Scientist: The target is a PTS EIIB type-3 domain-containing protein from Bacillota.

Target sequence: MLNIVLLCQFGASTGMLAERIKTAAAKRGEEAIVNAYSFSRIRDVIDGADVILLGPQIRFQKAALEKEYADKGVPFTVIDTQAYGMLNGDRIYSDAKARIEEYNKG

Starting binder sequence: SLDKLRDALQNLIENGGSKEALDDVYDVIDEILDLDYREFLDDIKEIKDEFKDRAKEEGLEEEFNRFMFVFFS

Modelled complex:
């Protein structure tokens, strides 16, 4: 069971996006824990995450976050801008899995 | 630049929200988000104000809110 953590600069869609990603996992016969948090909560929530999904509004912070939390062994990826705006949970879940696979091949 | 965003939004309204026009707006937003766009928030607010009523009149209020509220609140 994957633990997927979304870090966003707050907007009205974050809870709905988490639900759309859970639905995408269920369609594939999989179960995922998906929770969205303010970017400022990263220290509290990164432990136990299999992947960190960054909202596109905070993508410019990806490199610094990867460096700061490098010791956690958790891959980061930025959510596709159109997928984020359209709440495309299927695309986001697929991209999250691809990032985990890429990271594990290393 | 933000001129690209104005052009993409104008085209979206003229084409009634076609898929190609929607994709173009998202492509431009993606370019803006590669920058530290906080320097441009006043300009983005001007664009939001410029197009809000026009988007509503064309039945594109939900799409417009996704572009402007979700990304640039």
């Amino acid at each position: 069971m994957l633990n997927i953590v979304l870090l966003c600069q707050f907007g009205a869609s974050t809870g709905m996006l988490a639900e759309r990603i859970k639905t995408a996992a269920a369609k594939r016969g999989e179960e995922a824990i998906v929770n969205a948090y303010s970017f400022s909560r990263i220290r509290d929530v990164i432990d136990g995450a299999d992947v960190i999904l960054l909202g596109p509004q905070i993508r410019f912070q990806k490199a610094a976050l990867e460096k700061e939390y490098a010791d956690k062994g958790v891959p980061f990826t930025v959510i596709d801008t159109q997928a984020y705006g359209m709440l495309n949970g299927d695309r986001i879940y697929s991209d999250a899995k691809a990032r985990i696979e890429e990271y594990n091949k290393g | 630049s933000l001129d690209k965003l104005r052009d993409a939004l104008q085209n979206l309204i003229e084409n009634g929200g076609s898929k190609e026009a929607l994709d173009d707006v998202y492509d431009v937003i993606d370019e803006i988000l590669d920058l530290d766009y906080r320097e441009f928030l006043d300009d983005i607010k001007e664009i939001k104000d410029e197009f809000k009523d026009r988007a509503k009149e064309e039945g594109l209020e939900e799409e417009f809110n996704r572009f402007m509220f979700v990304f640039f609140s």

Colleague: All structures and binding changes here are computed predictions, not lab measurements.

Scientist: Tell me plainly whether Q10E with F71I is predicted to help or harm the binder's binding.

Colleague: It helps greatly in the prediction, so this mutant becomes the parent sequence. Binder position 10 has no lasting target contact either way. F71 lies against the target's T81, Y84 and G85, whereas I71 only grazes Q57. Meanwhile, binder F69 gains the target's T14 and Y84, and binder D36 gains F60. The smaller side chain may let the binder settle differently, but neither mutation is tested alone.

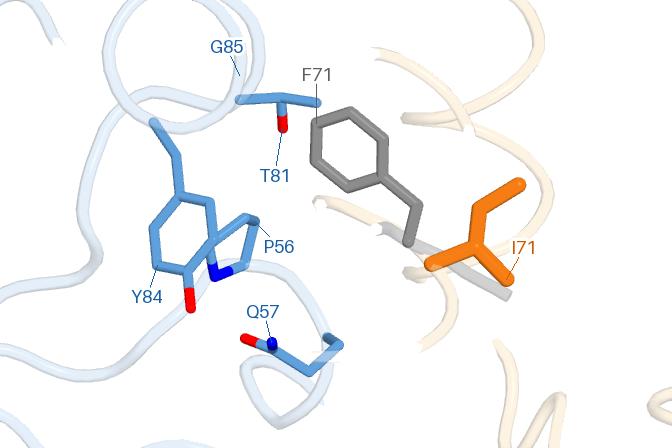
F71I near target Q57, T81, Y84 and G85, with the old side chain gray, the new one orange and target residues blue. In every panel, a dashed line is a polar contact in that particular model; the description keeps to bonds found in a majority of the models.

Scientist: What do L35Y, Y37T, R66T and S73H do to the strength of the complex?

Colleague: They are predicted to weaken it greatly, so the parent sequence stays. Position 35 barely reaches the target either way, but T37 loses the target's Q57 and T66 loses M86. The binder's terminal S73 bonds backbone to backbone with target F10 and nestles against Y84. H73 gives that up, though its backbone bonds to Q57 and Y84. Any of these losses could matter.

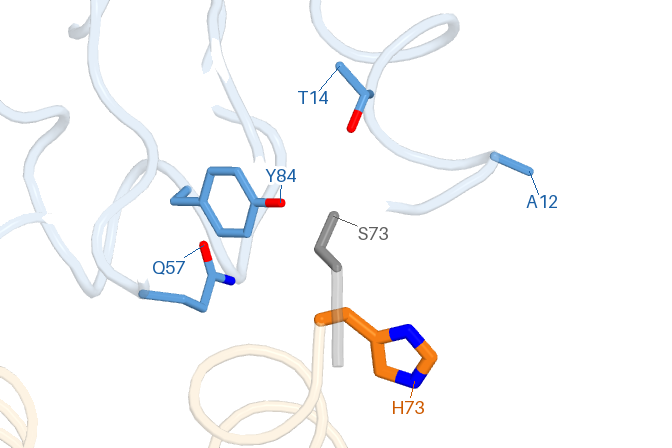
S73H beside target A12, T14, Q57 and Y84.

Scientist: Would the binder bind better or worse after R66T with F72S?

Colleague: Much worse, the prediction says. Again T66 keeps the target's G85 but not M86, and S72 loses a faint touch on target F10. Binder D23 also loses its hydrogen bond to Q82, as in the last mutant. That makes the shared R66T a suspect, since threonine lacks arginine's reach, but it isn't isolated.

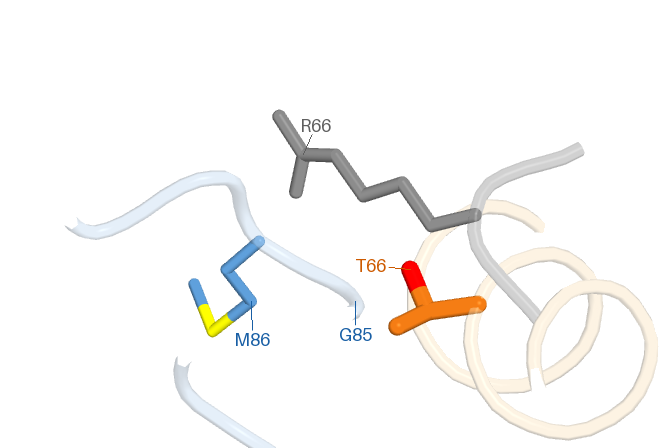
R66T beside target G85 and M86.

Scientist: Do D23Q, D36Y, R66F and I71H together help or harm?

Colleague: They do severe harm to predicted binding. In the parent sequence, D23 bonds to the target's Q82, D36 rests on F60, R66 lies across G85 and M86, and I71 brushes Q57. The mutant has no reliable placement on the target, so I can't say what replaces those contacts.

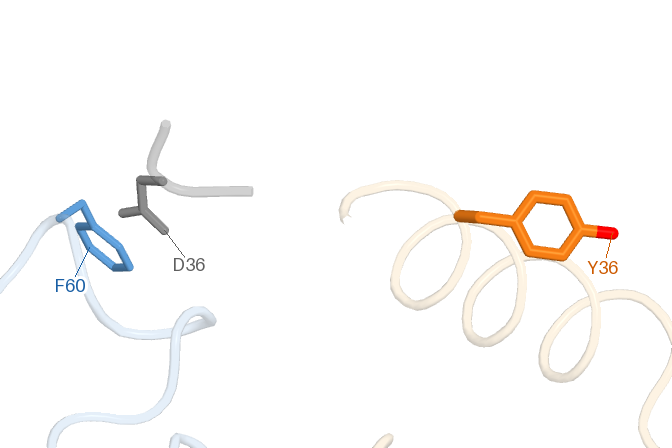
D36Y near target F60, with the mutant laid onto the parent sequence's pose.

Scientist: What does D36W alone do to the complex?

Colleague: It weakens the modelled complex sharply. Tryptophan sits against the target's F60, as aspartate does, and binder Y26 and D30 even add contacts. Pairing aromatic rings sounds attractive, and the contacts don't explain why it fares so badly.

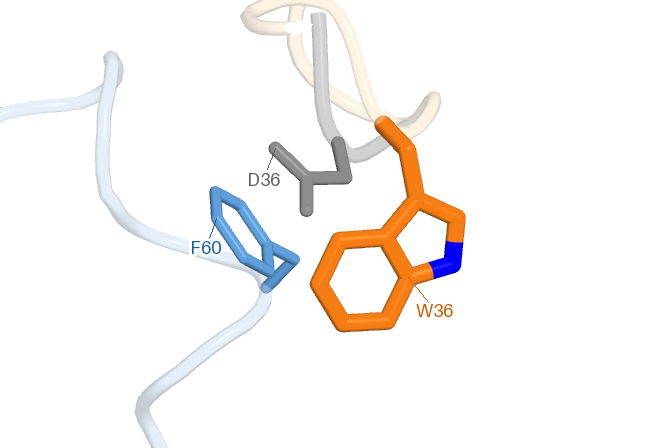
D36W beside target F60.

Scientist: Is binding better or worse after V70D?

Colleague: Far worse, as computed. V70, in the binder's fourth helix, rests on the target's Y84 and bonds through its backbone to Q57. Aspartate bonds to S13 instead, and the pose shifts, taking binder F69 off T14 and R66 off M86. A charge is probably costly where a small nonpolar group sits against a ring.

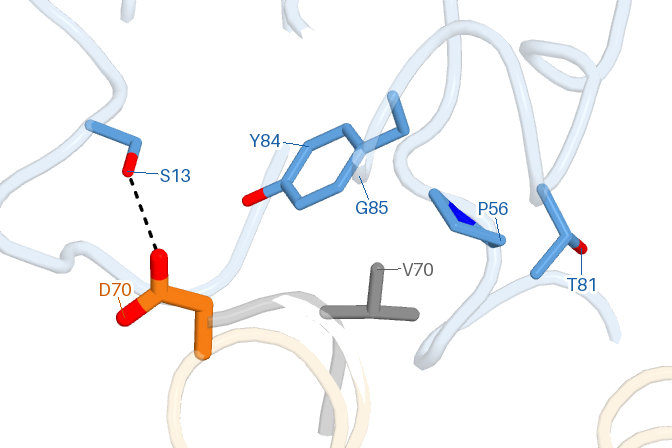
V70D among target S13, P56, T81, Y84 and G85.

Scientist: And does the uncharged V70S help or harm?

Colleague: It harms predicted binding too, though less. Serine trades valine's contacts for hydrogen bonds to the target backbone at T81 and G85, while binder S73 loses its hold on F10 and Y84. The new bonds apparently don't make up for that.

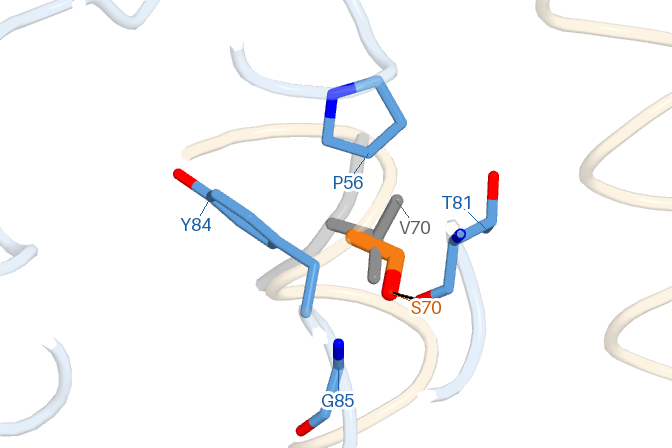
V70S among target P56, T81, Y84 and G85.

Scientist: What do Y26L, D30N, L33A and R38Q do to the complex?

Colleague: They weaken it greatly in the prediction. In the parent sequence's second helix, Y26 covers the target's T81 and Q82, D30 forms a salt bridge with R59, and L33 rests on P56 and Q57. R38 hardly touches the target. The mutant finds no dependable pose, plausibly because it removes a ring, a charge and nonpolar bulk from one face at once.

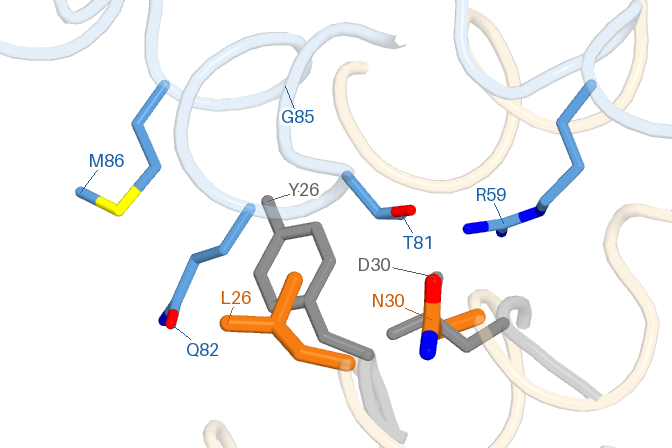
Y26L and D30N near target R59, T81, Q82, G85 and M86, with the mutant laid onto the parent sequence's pose.

Scientist: Would the binder bind better or worse with E14D, D24N, R38L and K48Y?

Colleague: Better, by prediction, and all four carry into the new parent sequence. Binder positions 14, 24 and 48 make no persistent target contact before or after. R38 only skims the target's Q9, F60 and Q61, whereas L38 settles against Q9 and F10. Leucine suits an aromatic neighbor, so it is the likeliest contributor, though it isn't isolated. The gain comes despite binder D36 leaving F60 and R66 leaving M86.

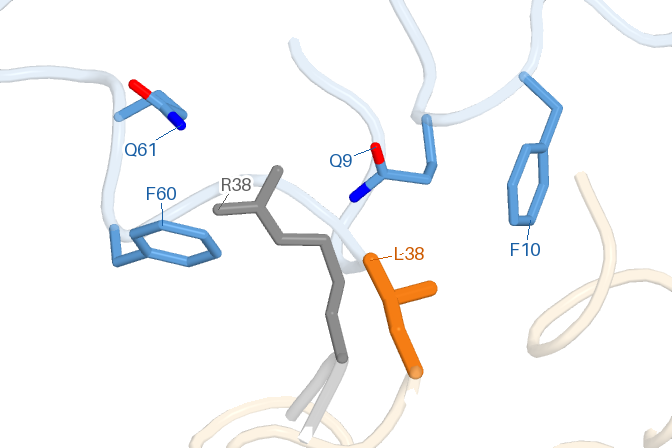
R38L near target Q9, F10, F60 and Q61.

Scientist: Tell me whether V70F helps or harms.

Colleague: It harms predicted binding badly. Phenylalanine keeps valine's contacts with the target's Q57 and Y84 and spreads onto P56, T81 and G85. But binder D23 loses Q82 and R66 loses G85, while other bonds form nearby. Given the aspartate and serine results, I infer that this spot needs modest size as well as nonpolar character.

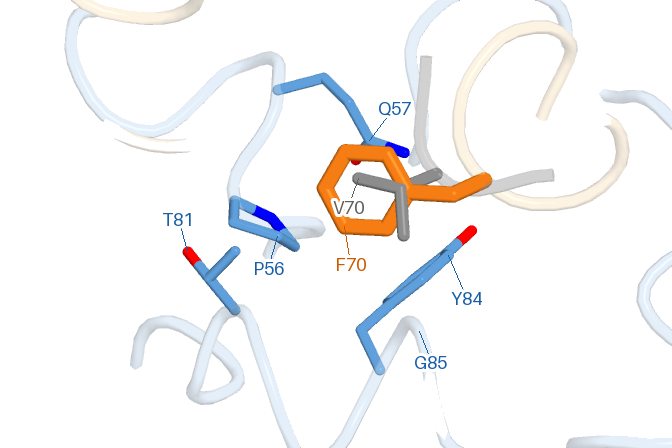
V70F among target P56, Q57, T81, Y84 and G85.

Scientist: What does Y26N with L38G do to the complex?

Colleague: It is expected to weaken it greatly. Y26 spans the target's T81, Q82, G85 and M86, while asparagine just brushes Q82. Glycine has no side chain to offer Q9 and F10. Two separate patches lose their cover, and I can't divide the cost between them.

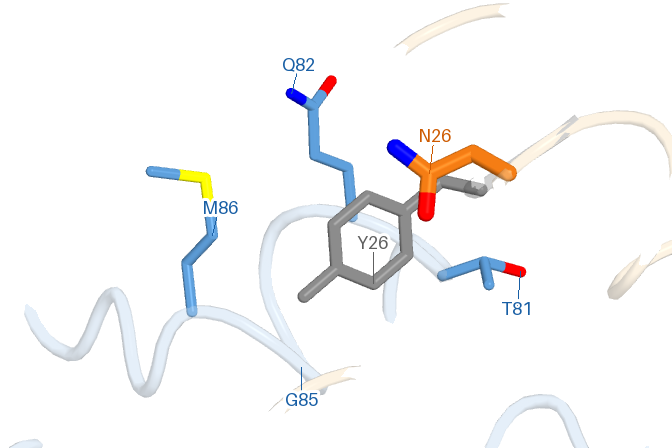
Y26N beside target T81, Q82, G85 and M86.

Scientist: Better or worse after L22M, Y26T, D34S and V70A?

Colleague: Much worse, in the prediction. M22 keeps leucine's contact with the target's M86. T26 touches T81 and bonds to Q82, but no longer reaches G85 or M86. S34 swaps the salt bridge with R59 for contact with F60, and A70 keeps Y84 but drops the backbone bond to Q57. The smaller side chains probably cost too much together.

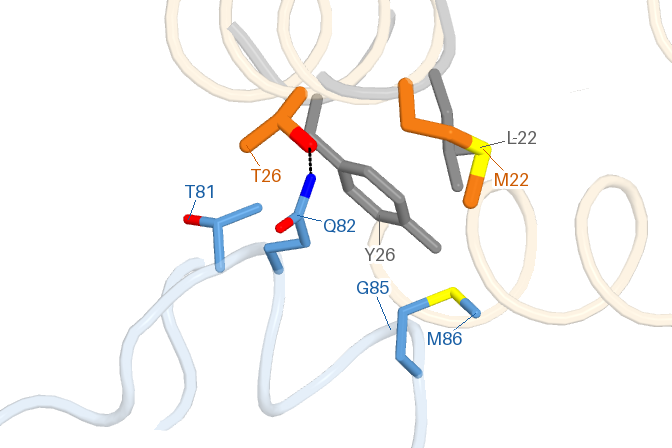
Y26T and L22M near target T81, Q82, G85 and M86.

Scientist: Does L22A with F69K help or harm?

Colleague: It harms modelled binding. A22 falls short of the target's M86. F69 fits against T14, Y84 and L87, and lysine exchanges all that for a hydrogen bond to the backbone of S13. Both mutations give up nonpolar packing, which may be the cost.

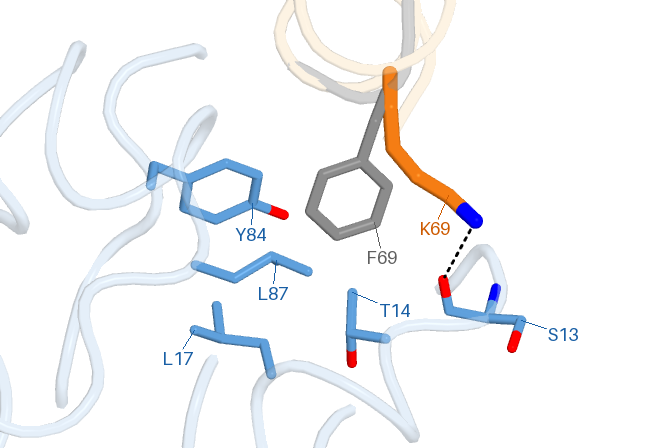
F69K among target S13, T14, L17, Y84 and L87.

Scientist: What about the strength of the complex with F69R and S73K?

Colleague: It is predicted to drop. R69 keeps the target's Y84 and L87 and adds S13 and G85, but loses T14. K73 moves its backbone pairing from F10 to A12 and S13. Binder Y26 also comes off G85 and M86. Both mutants with a positive charge at 69 do worse, suggesting a ring fits better, although each carries another mutation.

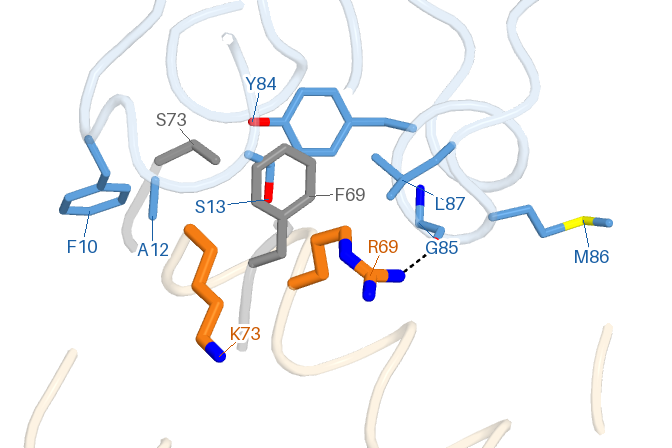
S73K and F69R near target F10, A12, S13, Y84, G85 and L87.

Scientist: Would the binder bind better or worse after L38F?

Colleague: Worse, going by the prediction. Leucine touches both Q9 and F10 on the target, while phenylalanine keeps only Q9. Being nonpolar seems not to be enough here: the branched shape may reach F10 where a flat ring doesn't.

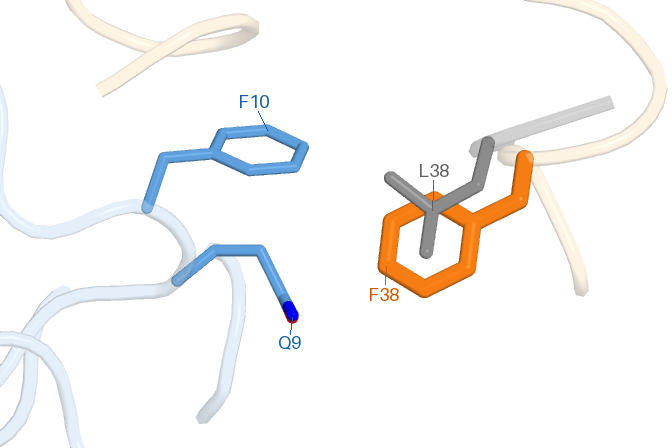
L38F beside target Q9 and F10.

Scientist: Does F72W with S73E help or harm?

Colleague: It does great harm to computed binding. Position 72 barely meets the target with either ring. E73 bonds through its backbone to the target's Q57 and Y84, but loses serine's backbone pairing with F10. Binder L38 also leaves Q9, and L41 leaves F10. Every larger residue tried at 73 loses that pairing, so serine's small size may matter, though none is tested alone.

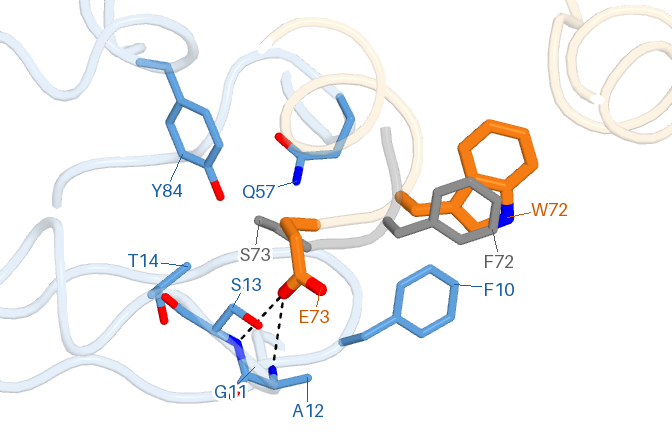
S73E and F72W near target F10, G11, A12, S13, Q57 and Y84.

Scientist: What does I71F, restoring the original residue, do to the complex?

Colleague: It strengthens the predicted complex and enters the parent sequence. Either side chain only grazes the target's F10, so the effect looks indirect: binder Y37 regains Q57, F69 reaches L17, and S73 bonds to Q57. The ring doesn't return to its starting site on T81, Y84 and G85. This cautions against crediting isoleucine for the first mutant's gain, since Q10E came with it and the surrounding sequence has since changed.

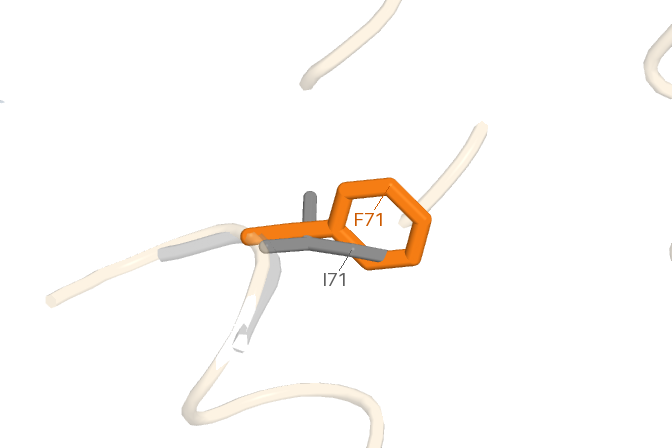
I71F, with no target residue close enough to be drawn.

Scientist: Is binding better or worse after Y26F, I29L, L33F and D34F?

Colleague: Far worse, as modelled. F26 keeps tyrosine's contacts, and L29 and F33 add packing on the target's T81. But F34 merely lies against R59 where aspartate forms a salt bridge, and binder D30 loses its backbone bond to R59. Losing the charge pair is a plausible cause, though not an isolated one.

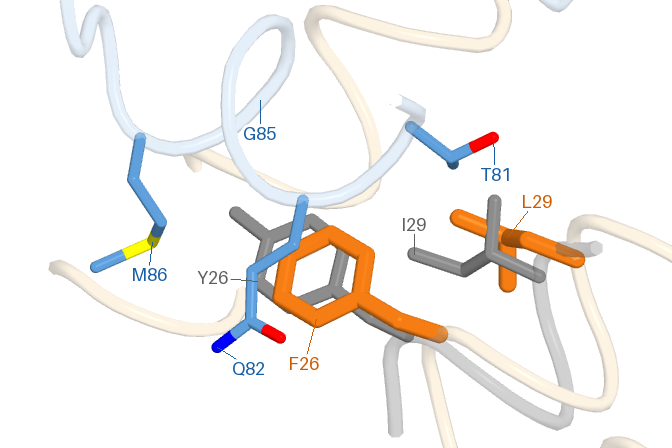
Y26F and I29L near target T81, Q82, G85 and M86.

Scientist: Which design is best overall?

Colleague: The one carrying Q10E, E14D, D24N, R38L and K48Y, with position 71 back to phenylalanine. It is predicted to bind far better than the start, with a confidently modelled interface.

Its sequence is: SLDKLRDALENLIDNGGSKEALDNVYDVIDEILDLDYLEFLDDIKEIYDEFKDRAKEEGLEEEFNRFMFVFFS

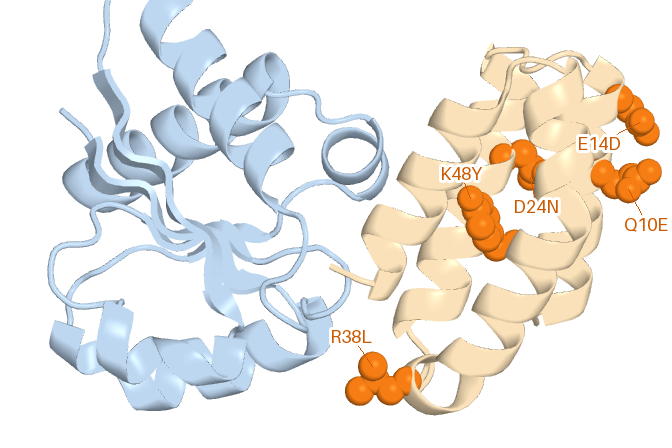
The final complex, with the target pale blue, the binder pale orange and side chains that differ from the start as orange spheres.

Scientist: So what does this target want from a binder?

Colleague: On the binder's second helix, the predictions favor an aromatic Y26 over the target's T81, Q82, G85 and M86, leucine at 33 against P56 and Q57, acidic D30 and D34 facing R59, and D23 bonding to Q82. On the third, they favor Y37 on Q57, leucine at 38 on Q9 and F10, and L41 also on F10.

At the binder's end, they favor a long R66 over the target's G85 and L87, the F69 ring among T14, L17, Y84 and L87, a compact nonpolar V70, and phenylalanine over isoleucine at 71. A small terminal S73 pairs its backbone with the target's F10 to A12 loop.

The clearest things to avoid, each tested alone, are aspartate, serine or phenylalanine at 70, tryptophan at 36 and phenylalanine at 38. Combined mutants also argue against shrinking 26 or 66, removing the acids facing R59, putting a positive charge at 69 or enlarging 73. Extra contacts alone don't promise better predicted binding, especially when existing ones are displaced.